Engineer: The target is a DUF1428 domain-containing protein from Palleronia.

Target sequence: MPHIWTYLAAVPRSRRSGFAEAAKEAARQFYDAGALTVHDAWELDEPSGGLTSFPTAVHKAEDEGVVFGYVIWPDAETAEACMASMGNDPKWACIPFLENDGRKLLWGRFEPLA

Starting binder: GESEDENFYKFLLKQTLRRFKRLKKKYGGSEKLKKFSEVLRETLKYYYDQFLKRGYKSAARLAKKVYNFIKNN

Predicted starting complex, target first:
Amino acid sequence: MPHIWTYLAAVPRSRRSGFAEAAKEAARQFYDAGALTVHDAWELDEPSGGLTSFPTAVHKAEDEGVVFGYVIWPDAETAEACMASMGNDPKWACIPFLENDGRKLLWGRFEPLA
Amino acid sequence: GESEDENFYKFLLKQTLRRFKRLKKKYGGSEKLKKFSEVLRETLKYYYDQFLKRGYKSAARLAKKVYNFIKNN
């Protein structure tokens, strides 16, 4: 059964290019670890009219944008093996860390519905 | 064994400490580093409380160690 890692984050607009470069290197690392699909995306436009939204969920400041990403794994074992190695292998140094406000990052794991 | 979610947060804490050590070596004593250190300590307090609520004892211990390191350096 495939497993999906996902995140939602607020990232300063001034760091967009650096974040994109880090995301490309991280994607390479995830594919090398057996990921099926890796994507990272910057928000297009903010949804209007909502009381709850992606910007509010990550405490987005005026000078930030919302980033969404995911990794699809073929199975739980492959995902668990990658996570177990990430803390000890320096190749993962490109992966983001806790930024200025810890409420600016959401993390989750999902199983496919379809 | 520790959950995959707890291990994710432990990884983020290790990345945070690595980043702080690099910035301190390059920019030690600067006002920008002092402000970063202050905000980061508040972030670590928040995660420590959340880890305790979720039963992530190992991640909570690591958050406290990182907090103390940043406070003392």

Analyst: Every structure and binding effect here is computed, not measured.

Engineer: The first round makes N7L and T43N in the binder. Asn7 grazes target Met83, and Thr43 hydrogen-bonds to the target's Asn100 backbone. Is the pair predicted to favour binding or disfavour it?

Analyst: Favour it, so this becomes the template, the best design so far. Leu7 packs against Met83, while Asn43 keeps the backbone bond and adds target Asp101. Leucine plausibly suits a greasy methionine, but either replacement could be responsible.

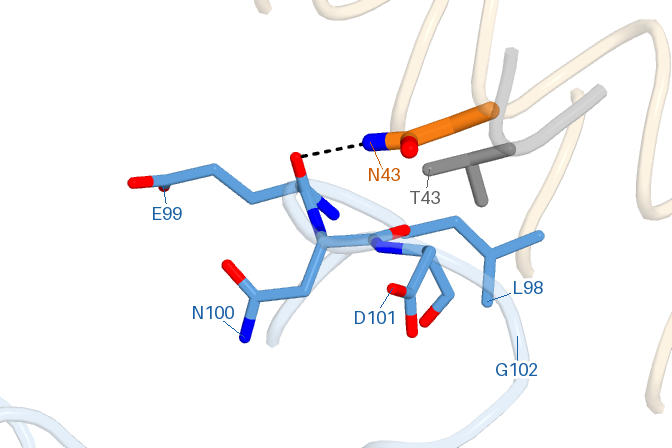
T43N beside target Asn100, Asp101 and Gly102, with the old side chain gray, the new one orange and target residues blue. These views use one predicted model apiece and draw its polar contacts as dashes; the text follows the consensus of the predictions, so the two can differ.

Engineer: Next come R19T and L40Y. Arg19 rests on target Phe97, and Leu40 brushes target Leu98. Is this bad news for predicted binding?

Analyst: Yes, very bad, and the template stays. No reliable pose emerges. Threonine may be too short to reach Phe97, or tyrosine too bulky for position 40.

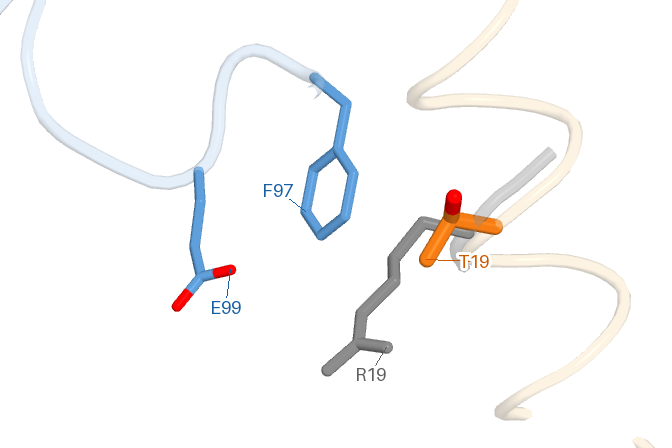
R19T overlaid on the template's pose, near target Phe97 and Glu99.

Engineer: Leu7 touches target Met83, and Phe11 sits against target Met86, Trp92 and Ile95. If the template acquires L7M and F11L, which way does predicted binding move?

Analyst: Steeply downward, so both are dropped. The binder has no dependable placement. Both side chains remain hydrophobic, so shape probably matters, perhaps that of the broad ring at 11.

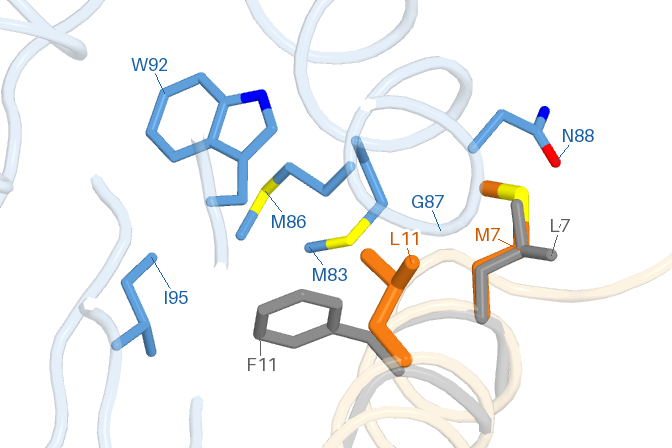
F11L and L7M overlaid on the template's pose, near target Met83, Met86, Trp92 and Ile95.

Engineer: Phe51, on the binder's second helix, has no lasting target contact. How does F51T alter the modelled interaction?

Analyst: It enhances it, and joins the template. Thr51 makes no steady contact either, but the pose shifts. Binder Leu7, Phe8 and Phe11 gain target Ala84, Phe97 and Leu98 respectively. Binder Leu12 loosens from Leu98, and Gln15 loses bonds to the target backbone at Ala93 and Ile95. The benefit seems indirect, perhaps through how the helices settle.

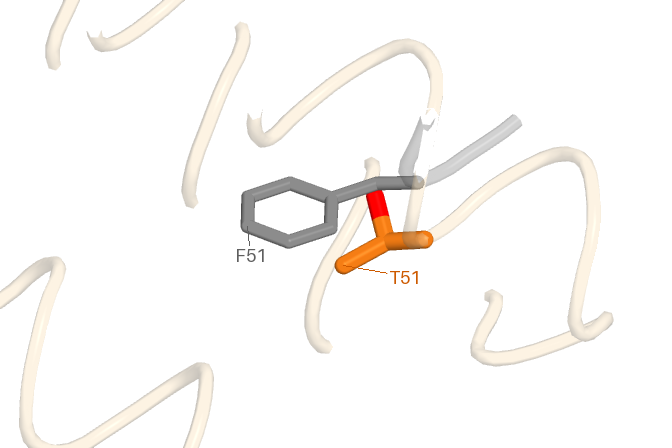
F51T, with no target residue close enough to draw.

Engineer: Glu4 lies against target Ala79, Glu80, Met83 and Arg109. It forms a salt bridge with Arg109 and bonds to Glu80's backbone, though close to that residue's negative charge. Leu12 skims target Phe97 and Leu98. Does a variant with E4A and L12M retain less predicted affinity?

Analyst: Yes, less, so neither is kept. Met12 packs on Phe97 and Leu98, but Ala4 touches only Arg109. Losing the long side chain at 4 may cost more than methionine adds.

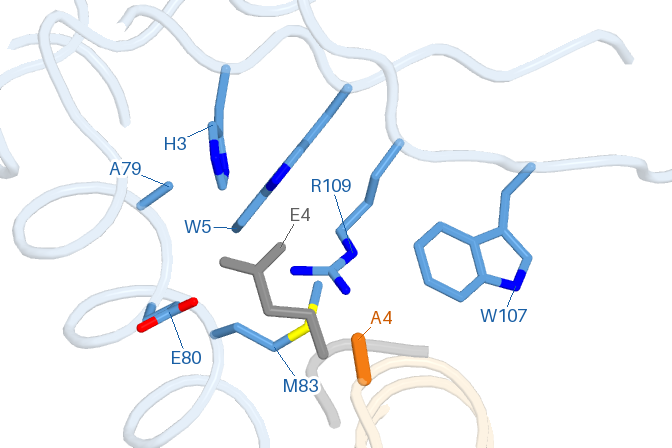
E4A near target Ala79, Glu80, Met83 and Arg109.

Engineer: Tyr46 lies over target Gly102 and Arg103. Up, down or flat: predicted binding after Y46R?

Analyst: Far down, and the template stands. Arg46 still touches Arg103 but loses Gly102. Elsewhere, binder Leu12 gains target Leu105 and Leu7 leaves Ala84. A neutral ring has become a positive charge beside another, so repulsion is the likely cause.

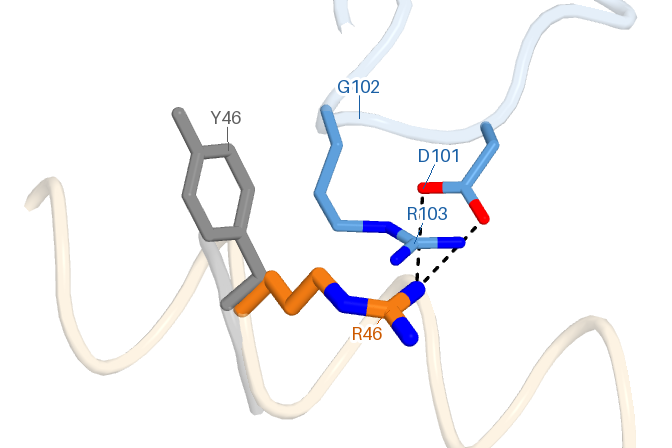
Y46R beside target Asp101, Gly102 and Arg103.

Engineer: Now E4L with R18W. Glu4 has its salt bridge to target Arg109, and Arg18 hydrogen-bonds to the target's Gly87 backbone. Does the model favour these or disfavour them?

Analyst: It disfavours them, and they are set aside. Leu4 meets target Trp5, Glu80, Met83 and Arg109, but misses Ala79. Trp18 lies along target Asn88, Asp89 and Pro90. The new packing apparently fails to repay the polar bonds lost at both positions.

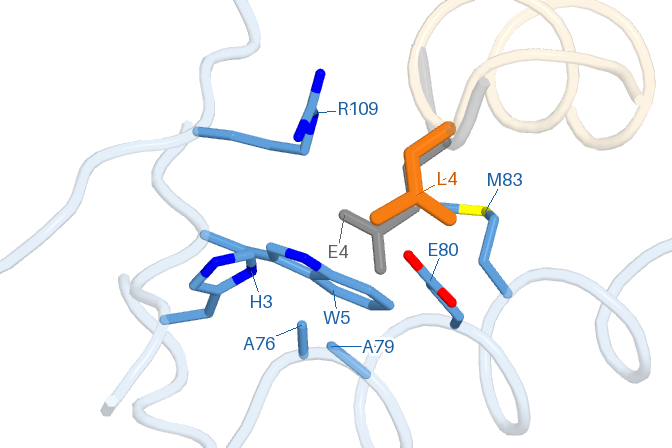
E4L among target Trp5, Ala79, Glu80, Met83 and Arg109.

Engineer: Are E4Y and E42Y bad news for computed binding? Glu4 spans target Ala79, Glu80, Met83 and Arg109, while Glu42 just reaches target Arg103.

Analyst: Yes, bad news, so the template is unchanged. Tyr42 packs on Arg103, and Tyr4 on target Trp5, Met83 and Arg109, without Ala79 or Glu80. The pose moves: binder Asp5 trades its Arg109 salt bridge for a hydrogen bond to target Trp107, and Phe11 leaves target Trp92. A rigid ring at 4 may push the helix out of position.

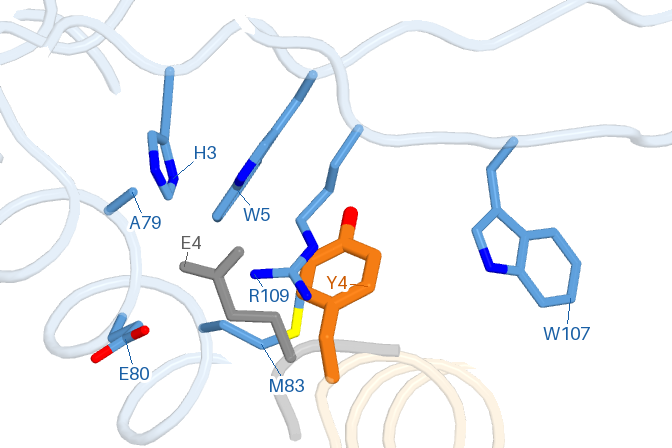
E4Y near target Trp5, Met83, Trp107 and Arg109.

Engineer: Tyr47 covers target Gly102. Suppose the template takes Y47Q. Where is binding expected to go?

Analyst: Downward, so tyrosine stays. Gln47 hardly reaches Gly102, and binder Glu4 and Leu7 lose their bond to Glu80 and contact with Ala84 respectively. Glycine leaves the target's backbone exposed, and a flat ring probably covers it better than a flexible amide.

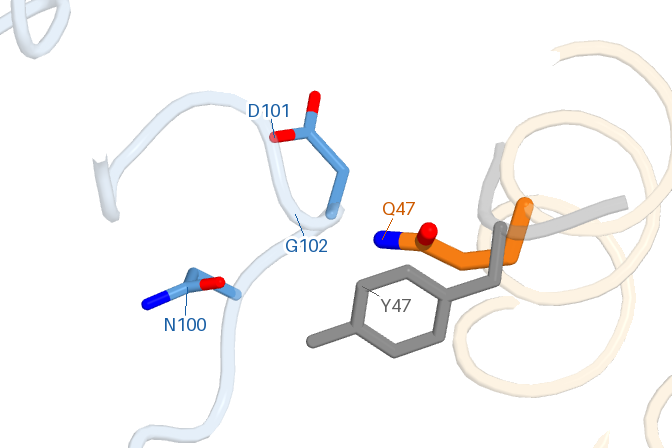
Y47Q beside target Asn100, Asp101 and Gly102.

Engineer: Asp5 forms a salt bridge with target Arg109, and Phe8 nestles against target Met83, Phe97 and Trp107. What do D5E and F8I do to the predicted interaction?

Analyst: They diminish it greatly and are discarded. The model finds no convincing arrangement. Glutamate keeps the charge, so I suspect the loss of the ring among aromatic neighbours, though a longer acid could also fit poorly.

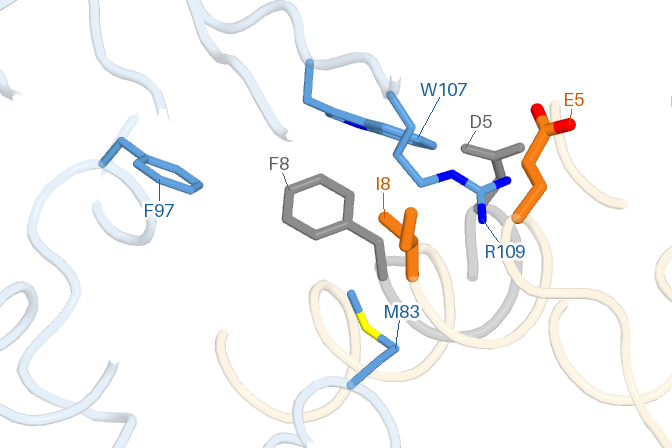
F8I and D5E overlaid on the template's pose, near target Met83, Phe97, Trp107 and Arg109.

Engineer: Take E4M with R18I, where Glu4 pairs with target Arg109 and Arg18 bonds to target Gly87. Is less affinity predicted than for the template?

Analyst: No, about the same, and the template remains. Met4 keeps all of glutamate's packing partners and adds target Trp5, while Ile18 has no steady contact. Binder Gln15 gains bonds to the target backbone at Met86 and Asp89, but Leu7 leaves Ala84 and Phe11 leaves Trp92. Gains and losses may cancel.

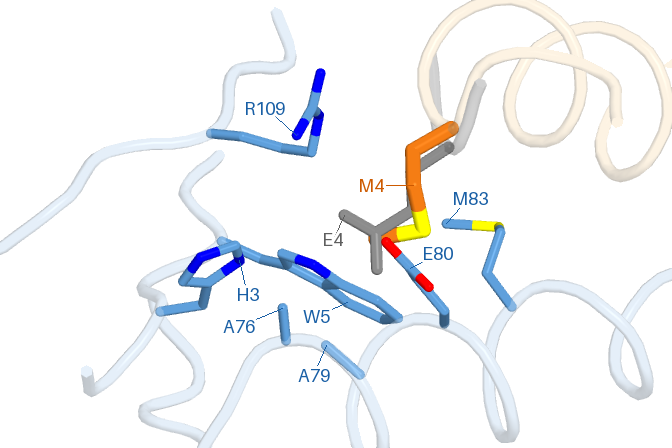
E4M among target Trp5, Ala79, Glu80, Met83 and Arg109.

Engineer: Now E4M comes with K24L. Glu4 holds the same site by target Glu80 and Arg109, and Lys24 has no stable target contact. Is the forecast for binding up, down or flat?

Analyst: Up, and both enter the template. Met4 and the surrounding contacts change as in the previous round, and Leu24 makes no steady contact. Flexible, neutral methionine plausibly fills the site without repelling Glu80. The difference between these rounds could come from keeping Arg18, adding Leu24, or both.

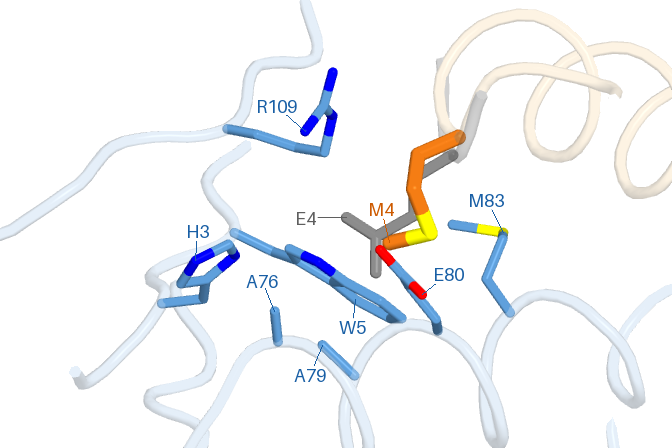
E4M beside target Trp5, Ala79, Glu80, Met83 and Arg109.

Engineer: Phe11 now contacts target Met86, Gly87, Ile95 and Leu98, and Thr16 grazes Leu98. Would F11T with T16W be expected to help binding or hurt it?

Analyst: Hurt it badly, so neither carries forward. Trp16 bonds to Leu98's backbone and touches target Glu99. Thr11 bonds to the backbone of target Met83 and keeps Met86 and Gly87, but abandons Ile95 and Leu98. New hydrogen bonds seem a poor substitute for that hydrophobic packing.

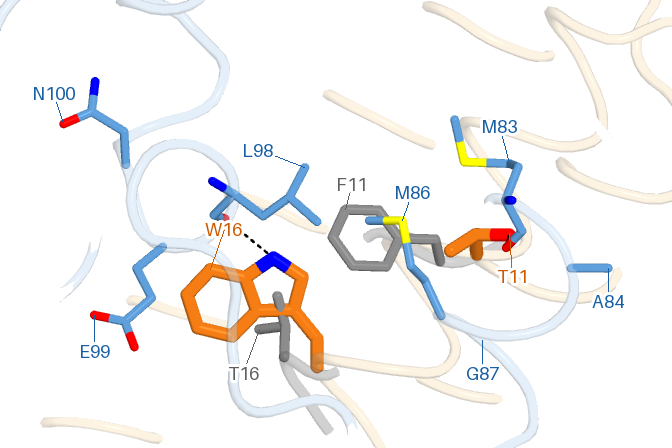
F11T and T16W near target Met83, Met86, Gly87, Leu98 and Glu99.

Engineer: Arg18 leans on target Pro90, and Asn43 bonds to the target backbone at Asn100 and Gly102. Do R18L and N43S spell trouble for predicted binding?

Analyst: Yes, serious trouble, and the template holds. Leu18 loses steady contact. Ser43 touches target Asp101 and keeps the Gly102 bond, but not the one to Asn100. Binder Lys14 also loses its bond to target Asn88, though Phe11 regains Trp92. Serine may be too short to bridge the loop, but its share of the loss is unclear.

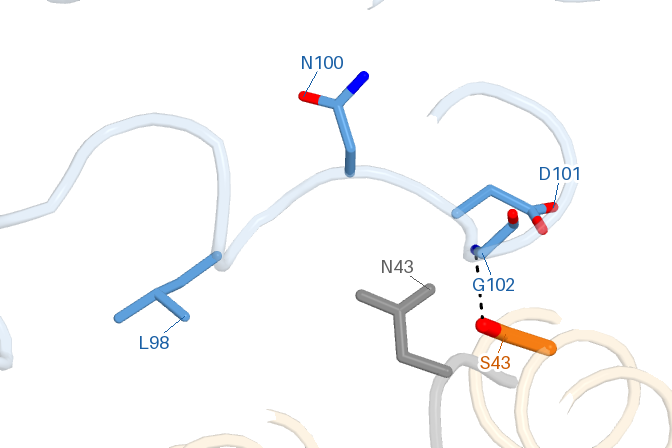
N43S beside target Asn100, Asp101 and Gly102.

Engineer: Glu42 only brushes target Arg103. If the template acquires E42D, which way does modelled binding move?

Analyst: Probably nowhere, so glutamate stays. Asp42 has the same charge and an equally faint contact, suggesting that the acid's length matters little here.

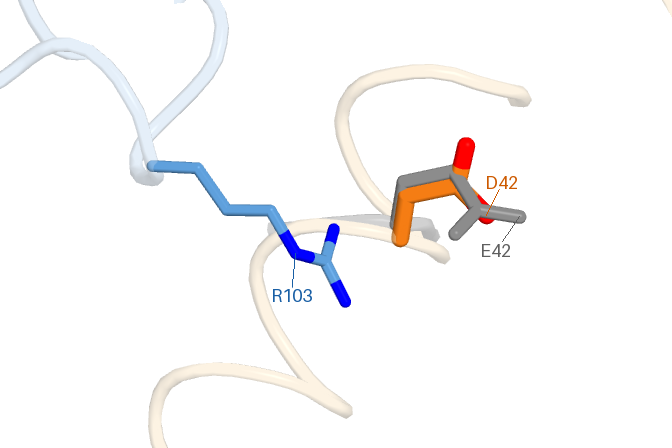
E42D near target Arg103.

Engineer: Met4 fits among target Trp5, Ala79, Glu80, Met83 and Arg109, and Phe11 spans target Met86, Gly87, Ile95 and Leu98. How do M4F and F11I alter the computed interaction?

Analyst: They diminish it and are not adopted. Phe4 exchanges Ala79 and Glu80 for target Trp107 and Gly108, and binder Asp5 again swaps its salt bridge for a bond to Trp107, echoing tyrosine at 4. Ile11 reaches only Met83 and Met86. Either change in shape could explain the decline.

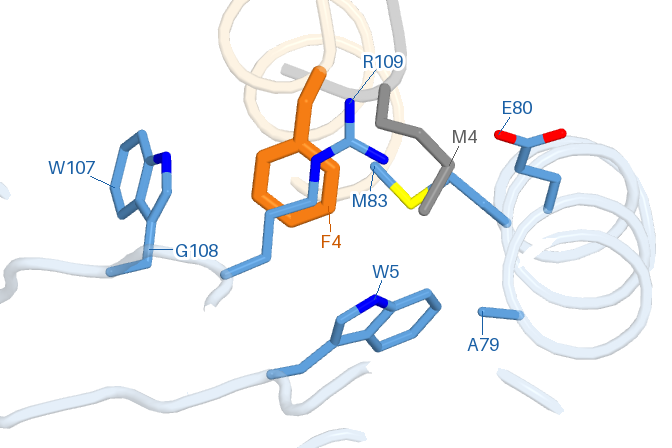
M4F near target Trp5, Met83, Trp107, Gly108 and Arg109.

Engineer: Phe8 sits against target Met83, Phe97 and Trp107, while Leu12 lightly touches target Phe97 and Leu98. Does a variant with F8Y and L12N retain less predicted affinity?

Analyst: Yes, far less, so both are dropped. No trustworthy pose remains. Each puts a polar group by a hydrophobic surface, where shedding water may be costly.

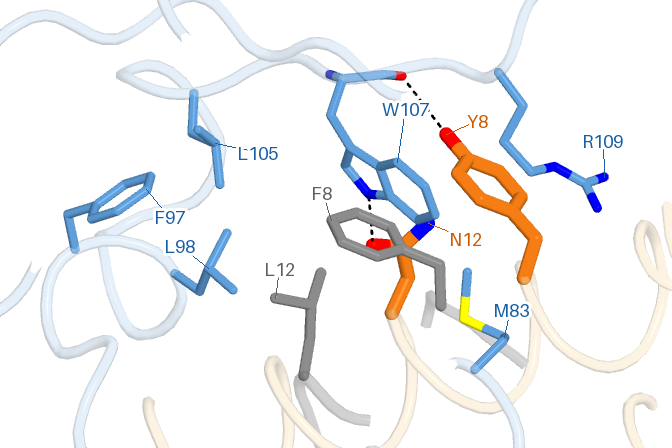
F8Y and L12N overlaid on the template's pose, near target Met83, Phe97, Leu98 and Trp107.

Engineer: Which design comes out best?

Analyst: The one with E4M, N7L, K24L, T43N and F51T. Its predicted binding is far better than the starting binder's, and its interface is modelled with confidence.

Final binder: GESMDELFYKFLLKQTLRRFKRLLKKYGGSEKLKKFSEVLRENLKYYYDQTLKRGYKSAARLAKKVYNFIKNN

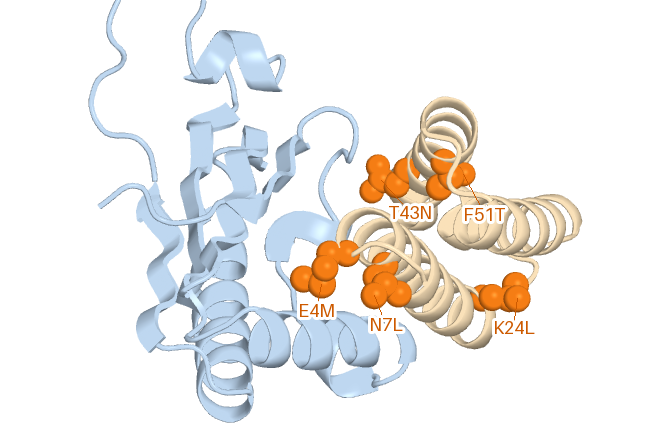
The final complex, with the target pale blue, the binder pale orange and side chains that differ from the start as orange spheres.

Engineer: What does this target want from a binder?

Analyst: The predictions favour a hydrophobic face on the first helix. That means flexible methionine at 4 between target Trp5, Ala79 and Glu80, leucine at 7 on Met83, and phenylalanines at 8 and 11 against the patch formed by Met83, Met86, Ile95, Phe97, Leu98 and Trp107. Around that face, binder Asp5 and Arg19 pair with target Arg109 and Glu99, Lys14 bonds to Asn88, Gln15 bonds to the target backbone, and Arg18 rests on Pro90.

On the second helix, they favour asparagine at 43 to bridge the target's loop backbone, and tyrosines at 46 and 47 over Gly102. Away from the interface, threonine is preferred to phenylalanine at 51.

They disfavour a positive charge at 46 and glutamine at 47. With less certainty, because these replacements come in pairs, they also disfavour alanine, leucine or a ring at 4, and smaller or more polar side chains at 8 and 11.